Sequence changes in a minibinder against a Beijerinckiaceae response regulator receiver protein

The target is a response regulator receiver protein from Beijerinckiaceae.

Target sequence: MSGDGQTKPRILIVEDEPFIALTLEDMLDELGFALVATVSQVGEALDLAGREQLDCALLDVNLGSEKIDPVADLLAQRGCKFIFTTGYGRSGIPAGHTDRPVLQKPFRMDDLSSVLKATLDSPAAG

Starting binder sequence: SAREARIRELEGKLEEYAPFYVILVEEMQARGIELPESKYVSRVPDVARALSRMPEFDEARMNKIQLALVRQYRVLRDTLLGLYRELQRLRQ

In silico complex, binder last:
């Protein structure tokens, strides 16, 4: 029994709004992804992004008073893929990461599925 | 003022959450979950009135997806009602 072709992609969620976090968790489960963790603070996200094996992360640009920039920088340094979640357009996206995929709120299951598939299938690193 | 800044903050959160309510209600209806105010709330943002009464859900007859939607609805309802009640208090 080989495990490499059956391993679910491992996803980190960084989101501080409970409803949105719950929705993402439920959608990831239905889509067949493994949730590593849902965290609401940059410090927690940095700790996990620095020590966990991740296939992708969903990064909310609106974490209250905190900036998502250090998390995006660390993930990029590690070659890990990530997707920003935003309220309107590209506002709040770190200047160094304007080419990363975006999931705009509000989103449906199909929106999340499409952006994850496109991101994970991309040959470009992280 | 601090009061006005708090009002703007809560209005911003409401703007972020309210479109999720519309999507969630549409998905619940598509899956056969009845909501008491669905015919009056489909795309109109008078969400507080629609959420004033918690629906009774027949969870014993629901599949996994329907149960997930009901759970999401309860969380969203509680969040939105909290925002509306705090705004009502601050705007008095």
């Amino acid at each position: 029994m080989s495990g490499d072709g059956q391993t679910k992609p491992r996803i980190l969620i960084v989101e501080d709004e409970p409803f949105i976090a719950l929705t993402l968790e439920d959608m990831l489960d239905e889509l067949g992804f493994a949730l590593v963790a849902t965290v609401s603070q940059v410090g927690e996200a940095l700790d996990l992004a620095g020590r966990e094996q991740l296939d992708c992360a969903l990064l909310d640009v609106n974490l209250g008073s905190e900036k998502i920039d250090p998390v995006a920088d660390l993930l990029a340094q590690r070659g890990c893929k990530f997707i920003f979640t935003t309220g309107y357009g590209r506002s709040g996206i770190p200047a160094g990461h304007t080419d990363r995929p975006v999931l705009q709120k509000p989103f449906r299951m199909d929106d999340l599925s499409s952006v994850l598939k496109a991101t994970l299938d991309s040959p470009a690193a992280g | 003022s601090a009061r006005e800044a708090r009002i703007r903050e809560l209005e911003g959160k409401l703007e972020e959450y309210a479109p999720f309510y519309v999507i969630l209600v549409e998905e619940m209806q598509a899956r056969g979950i009845e909501l008491p105010e669905s015919k009056y709330v489909s795309r109109v943002p008078d969400v507080a009135r629609a959420l004033s009464r918690m629906p009774e859900f027949d969870e014993a007859r629901m599949n996994k997806i329907q149960l997930a939607l009901v759970r999401q609805y309860r969380v969203l309802r509680d969040t939105l009602l909290g925002l509306y009640r705090e705004l009502q208090r601050l705007r008095q």

All structures and outcomes here are predictions from a structural model, plausible but not verified by measurement.

Problem. The starting binder is the first parent, the design against which a mutant is compared. What does E16M, in its first helix, do to predicted binding?

Solution. E16M is predicted to improve binding. Binder Glu16 forms a salt bridge with target Lys105 but also lies near the like charge of target Glu17. Methionine gives up the bridge, removes the repulsion and rests against target Ile20, so a neutral, hydrophobic side chain seems to suit this spot. Elsewhere, binder Gln72 gains contact with target Phe19 and binder Val75 with target Pro18, while binder Arg71 leaves target Leu22. This mutant becomes the parent.

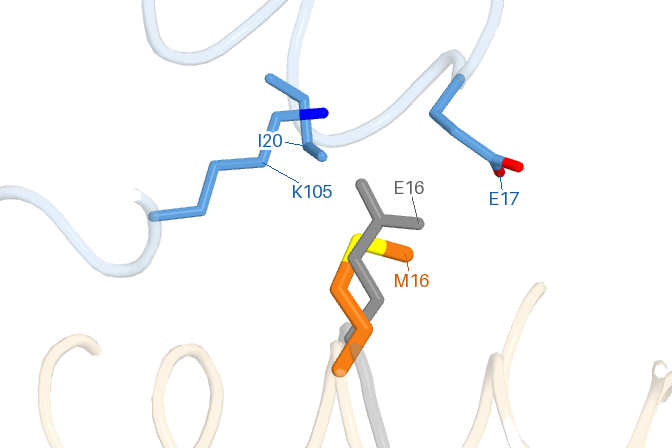
E16M beside target Glu17, Ile20 and Lys105, with the old side chain gray, the new one orange and target residues blue. Throughout, dashed lines are the polar contacts of just the one model drawn; a bond that most other predictions lack is treated as absent in the text.

Problem. F20S puts serine in place of an aromatic residue in the binder's first helix. How does it fare?

Solution. The mutant comes out behind in the prediction. Binder Phe20 lies against target Phe19, Ile20, Lys105, Pro106 and Phe107, whereas serine reaches only Phe19. The small polar side chain probably leaves much of this largely nonpolar patch uncovered. The parent keeps Phe20.

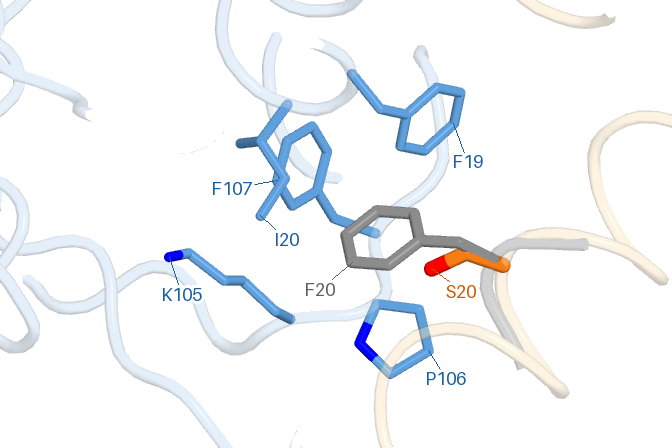
F20S with target Phe19, Ile20, Lys105, Pro106 and Phe107.

Problem. What follows from L24W, which enlarges a hydrophobic side chain one turn along the same helix?

Solution. Predicted binding is about the same. Binder Leu24 touches target Phe19, while tryptophan finds no lasting partner on the target. Binder Lys13 meanwhile gains close contact with target Glu17. Either the leucine contact is worth little or the gain offsets its loss, and the change is not carried forward.

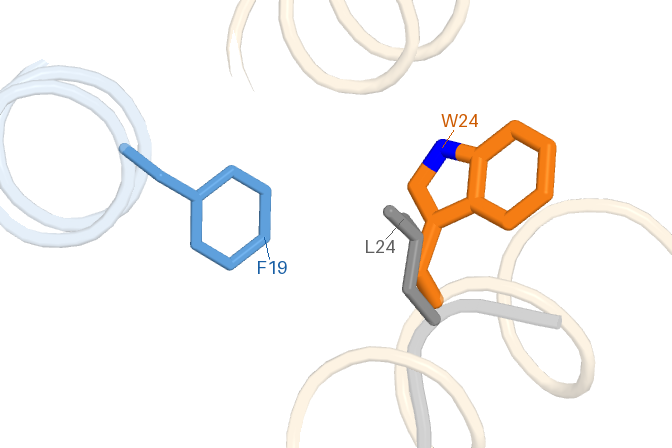
L24W with target Phe19.

Problem. F20Y adds a hydroxyl to the ring at binder position 20. How does the calculation respond?

Solution. F20Y is disfavored by the calculation. Tyrosine still meets target Phe19, Ile20, Lys105 and Pro106 but loses Phe107, and binder Gln72 loses its contact with target Phe19. The hydroxyl may need room or a polar partner that the patch does not offer, shifting the ring. The parent stands.

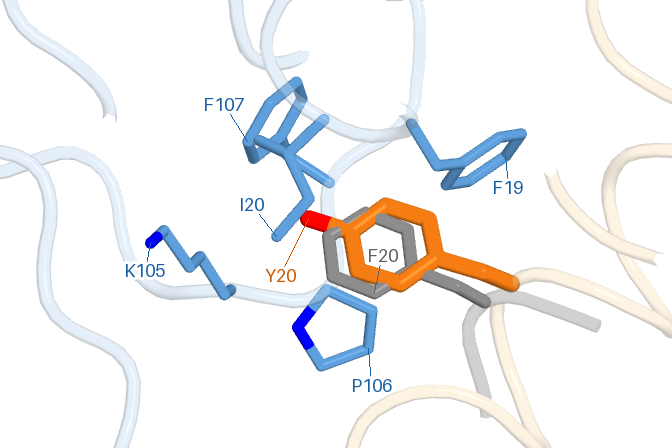
F20Y beside target Phe19, Ile20, Lys105, Pro106 and Phe107.

Problem. What is the effect of F20K, which places a long, positively charged side chain there?

Solution. Predicted binding is far weaker, and the change is dropped. The model cannot place this mutant reliably on the target, so there are no new contacts to interpret. A plausible cause is that lysine removes the ring spanning the patch around target Phe19 and Pro106 and brings a charge that is costly to bury, close to target Lys105.

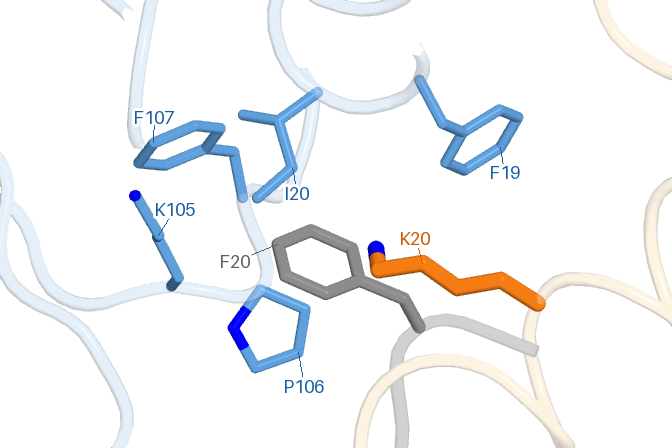
F20K with target Phe19, Ile20, Lys105, Pro106 and Phe107.

Problem. F20D puts a short, negatively charged side chain at the same position. How does it compare with the parent?

Solution. It is predicted to destabilize the complex greatly. Of the target residues that phenylalanine touches, aspartate keeps only Phe19, and binder Met16 also comes away from target Ile20. Serine keeps the same contact at a smaller cost, which suggests that charge in this patch adds to the penalty of losing the ring. Phe20 stays in the binder.

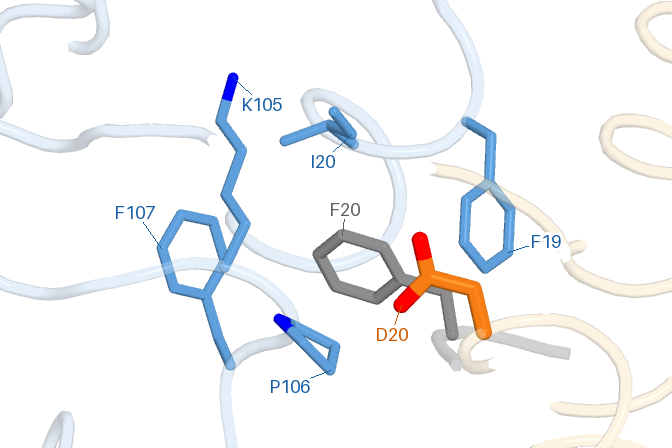
F20D among target Phe19, Ile20, Lys105, Pro106 and Phe107.

Problem. In the binder's third helix, L80F exchanges leucine for phenylalanine. What is predicted?

Solution. The mutant comes out ahead in the prediction. Neither side chain is in steady contact with the target. Elsewhere, binder Arg71 regains target Leu22 and binder Gln72 loses target Phe19, a trade that does not clearly explain the result. The larger ring might adjust how the binder's own helices fit together. The parent now carries E16M and L80F.

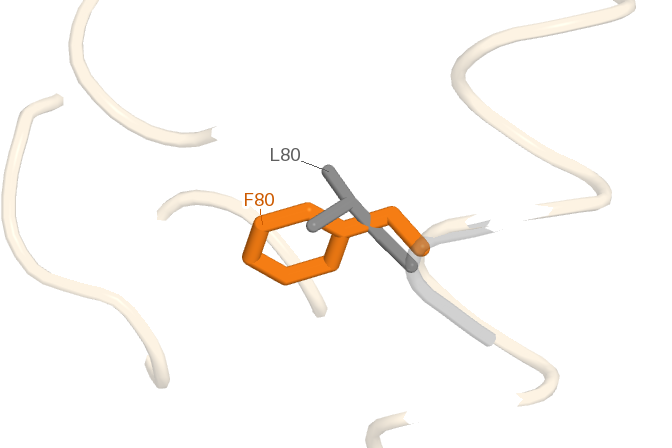
L80F, with no target residue near enough to be drawn.

Problem. How does F20I fare, with a branched aliphatic side chain at binder position 20?

Solution. F20I is strongly disfavored by the calculation and is not kept. Isoleucine retains target Phe19, Ile20 and Pro106 but misses Lys105 and Phe107. Binder Gln72 picks up target Phe19, and binder Arg71 loses target Leu22. Hydrophobicity alone appears insufficient, and the shape of the phenyl ring probably matters. The contacts do not explain why isoleucine costs more against its parent than serine does against the earlier one.

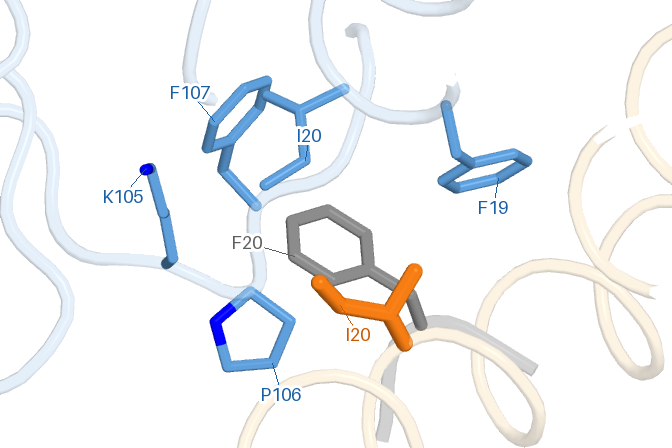
F20I with target Phe19, Ile20, Lys105, Pro106 and Phe107.

Problem. Q72I replaces an amide in the binder's third helix with a nonpolar side chain. What happens?

Solution. The change is predicted to impair binding severely. Binder Gln72 lies against target Leu22 and hydrogen bonds to target Asp26. Isoleucine touches both but cannot form the bond, and binder Leu24 loses target Phe19 as well. Covering a carboxylate without offering it a polar partner is a likely source of the penalty. The parent retains Gln72.

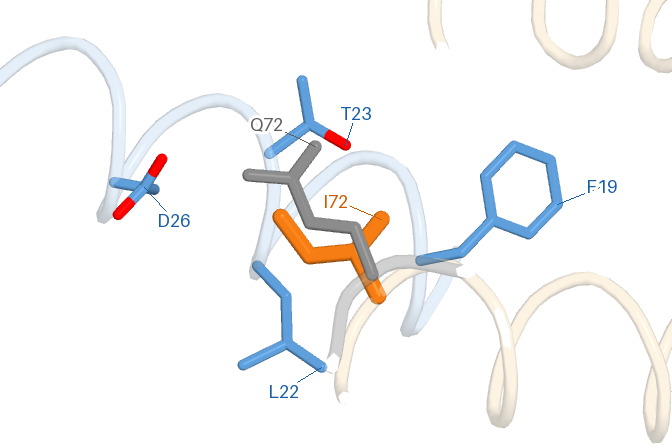
Q72I with target Phe19, Leu22, Thr23 and Asp26.

Problem. What does I65R do, placing a positive charge earlier in the third helix?

Solution. The calculation has no clear preference, so the parent is unchanged. Binder Ile65 rests against target Glu30, while arginine only grazes target Glu30 and Met109. Although the charges are complementary, no salt bridge appears, a reminder that a flexible side chain need not pair with a nearby opposite charge.

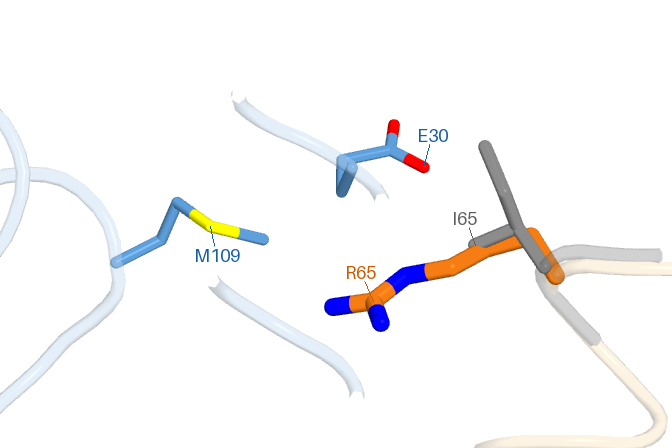
I65R with target Glu30 and Met109.

Problem. Q72R brings arginine to binder position 72. How does this mutant compare with the parent?

Solution. It comes out level in the prediction. Arginine keeps the contact with target Leu22, lies along target Thr23 and Asp26, and replaces the hydrogen bond to Asp26 with a salt bridge. Together with Q72I, this suggests that the position needs a polar partner for the target's aspartate, whether neutral or positive. The added contacts bring no clear predicted gain, and glutamine stays.

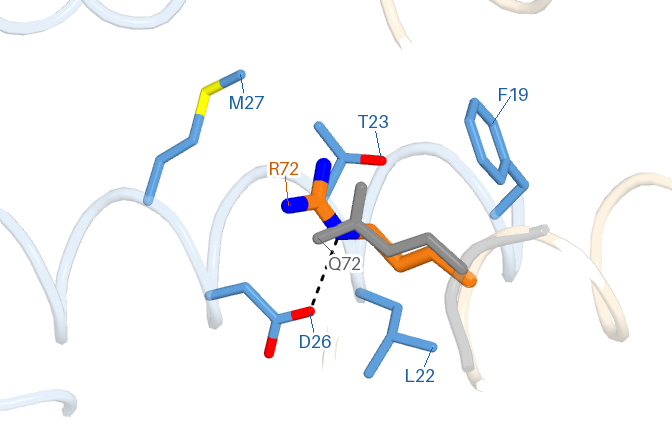
Q72R with target Phe19, Leu22, Thr23, Asp26 and Met27.

Problem. What is the outcome of R31H, toward the end of the binder's first helix?

Solution. Predicted binding is essentially unchanged. In the parent, binder Arg31 forms a salt bridge with target Glu30, whereas the shorter, mostly neutral histidine makes no persistent target contact. The bridge may be worth little because pairing charges costs them some of their interaction with water. The change is not adopted.

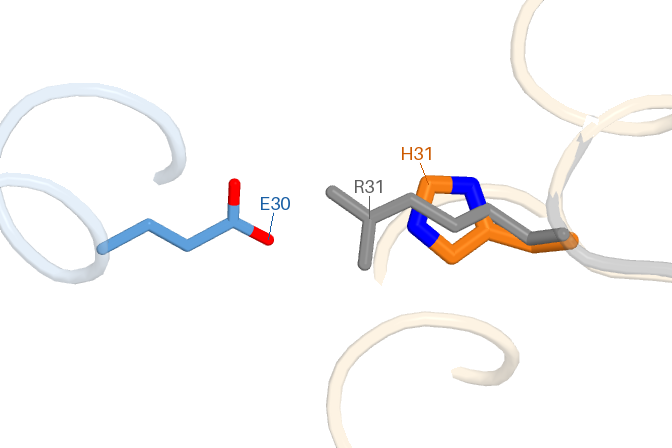
R31H with target Glu30.

Problem. L76M swaps a branched side chain in the third helix for an unbranched one. How does it fare?

Solution. L76M is neither favored nor disfavored by the calculation. At binder position 76, leucine and methionine both touch target Phe19. They are hydrophobic and similar in size, which probably lets either cover this part of the ring. The parent keeps leucine.

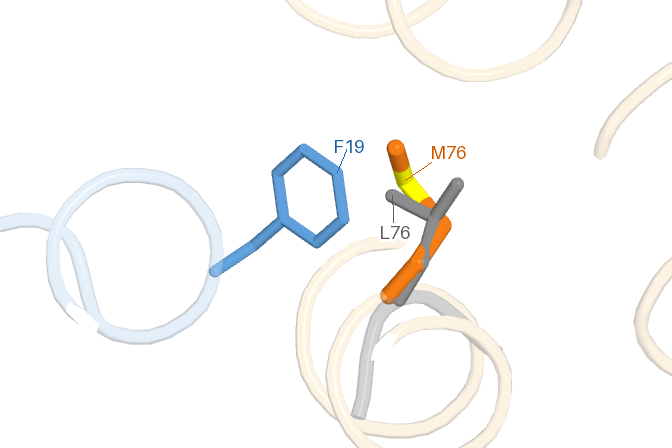
L76M with target Phe19.

Problem. Next door, V75Y replaces valine with tyrosine. What does the model predict?

Solution. Predicted binding is weaker. Binder Val75 sits against target Phe19 and Leu22, and tyrosine keeps both while adding target Pro18. The contacts alone therefore do not explain the loss. The large ring may fit awkwardly in a space suited to a compact side chain, so touching more of the target is no guarantee of a gain. Valine remains.

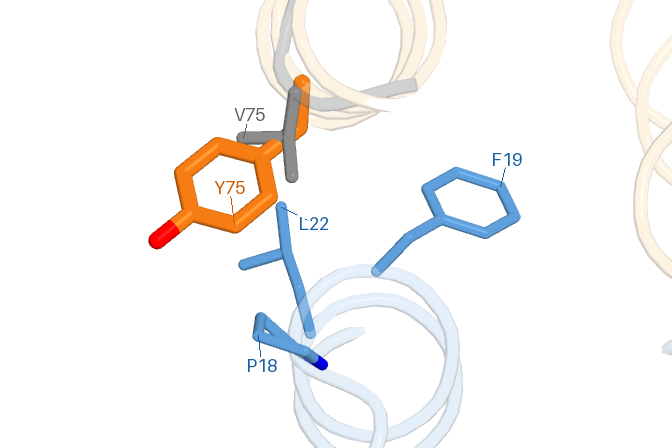
V75Y with target Pro18, Phe19 and Leu22.

Problem. K64A trims a lysine in the binder's third helix to alanine. What is the effect?

Solution. The complex is predicted to be about as stable as before. Binder Lys64 forms a salt bridge with target Asp29, and alanine has no regular contact with the target. As with binder Arg31, this charge pair seems dispensable when removed alone. The parent stays as it is.

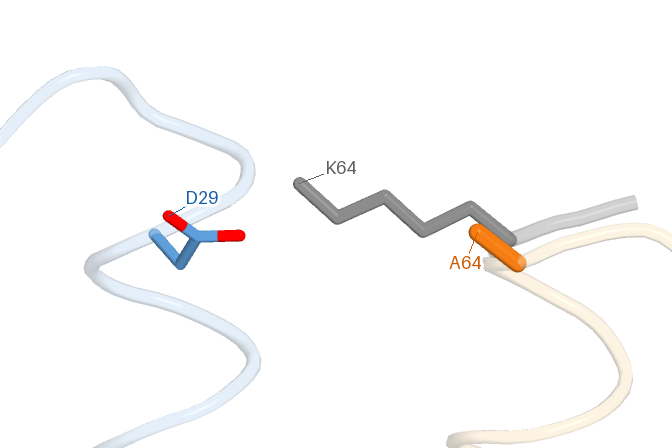
K64A with target Asp29.

Problem. How does R71H, also in the third helix, affect predicted binding?

Solution. It makes little difference to the prediction and is not carried forward. Binder Arg71 touches target Leu22 and forms a salt bridge with target Asp26, while histidine keeps only the Leu22 contact. Binder Gln72 is still there to hydrogen bond with that aspartate, which may be why the bridge can be spared.

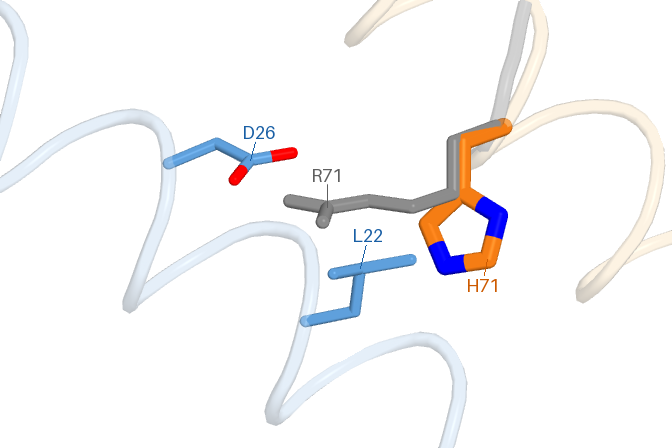
R71H with target Leu22 and Asp26.

Problem. R61G removes the side chain from a binder loop residue. What follows?

Solution. Mutant and parent are about even in the prediction. Neither binder Arg61 nor the glycine engages the target consistently. Glycine allows more backbone freedom, which a loop generally accommodates more readily than a helix. The parent is retained.

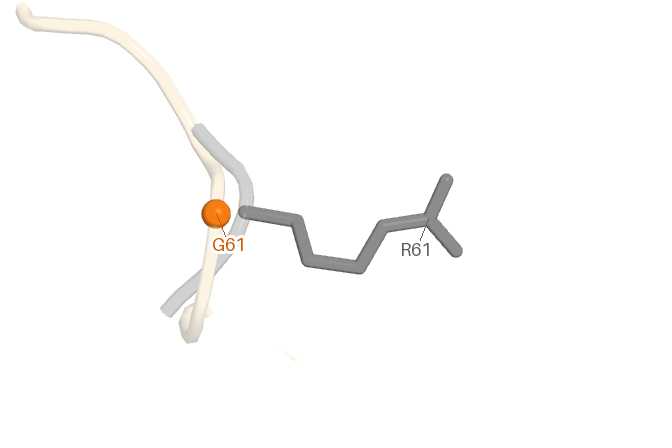
R61G, with no target residue close enough to be shown.

Problem. I23W puts tryptophan one turn beyond binder Phe20. How does this mutant fare?

Solution. I23W is predicted to destabilize the complex. Binder Ile23 lies against target Pro106 and Arg108, and tryptophan adds target Phe107 to these. However, binder Phe20 loses target Lys105, binder Leu24 loses target Phe19, and the salt bridge from binder Arg31 to target Glu30 breaks. The bulky ring seems to win its new contact by disturbing the surrounding fit. The change is dropped.

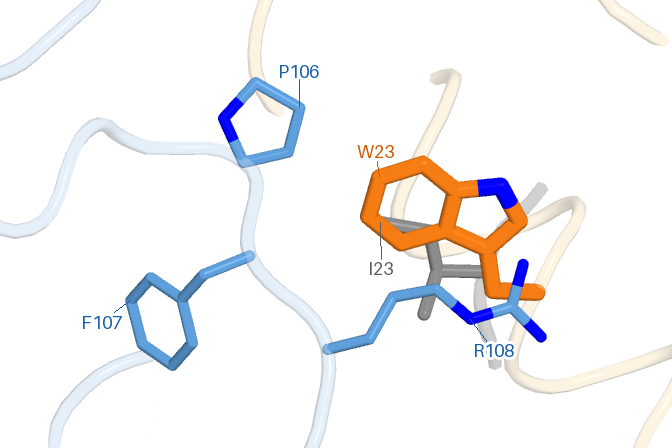
I23W with target Pro106, Phe107 and Arg108.

Problem. What does I23V do, shortening the same side chain by one carbon?

Solution. Predicted binding stays about the same. Valine reaches target Pro106 and Arg108 just as isoleucine does. Set beside I23W, this suggests that a compact hydrophobic residue is enough here and that much more bulk is hard to accommodate. The parent keeps isoleucine.

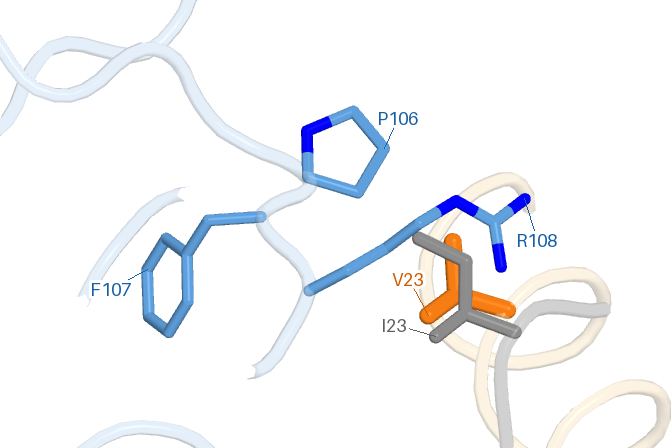
I23V with target Pro106, Phe107 and Arg108.

The best design overall carries E16M and L80F. It comes out far ahead of the starting binder in the prediction, and its interface is modelled with confidence.

Final binder sequence: SAREARIRELEGKLEMYAPFYVILVEEMQARGIELPESKYVSRVPDVARALSRMPEFDEARMNKIQLALVRQYRVLRDTFLGLYRELQRLRQ

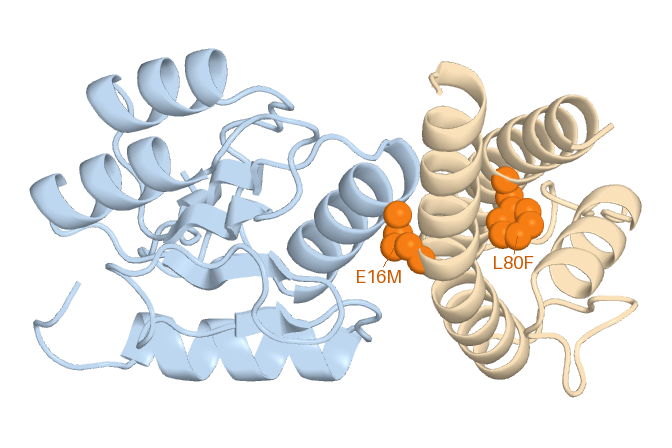
The whole final complex, with the target pale blue, the binder pale orange and the side chains changed by E16M and L80F as orange spheres.

The predictions favor a binder whose first and third helices cover the nonpolar surface around target Phe19, Ile20, Leu22, Pro106 and Phe107. Binder Phe20 is central to this, and every replacement tried is disfavored: serine and tyrosine plainly, and lysine, aspartate and isoleucine strongly. At binder position 16, methionine against target Ile20 is preferred to a negative charge near target Glu17. Binder position 72 appears to need a hydrogen bond donor for target Asp26, with glutamine and arginine both serving. Phenylalanine is favored over leucine at binder position 80, apparently through an indirect effect.

Around these, the calculation favors modest hydrophobic side chains on the binder: isoleucine or valine at 23, valine at 75, and leucine or methionine at 76. It tolerates the changes tried at binder positions 24, 61 and 65, and the salt bridges from binder Arg31, Lys64 and Arg71 can each be lost singly with little predicted effect. The things to avoid, by these predictions, are replacing the phenyl ring at binder position 20, setting a nonpolar residue against target Asp26 from position 72, and putting large aromatic side chains at binder positions 23 and 75.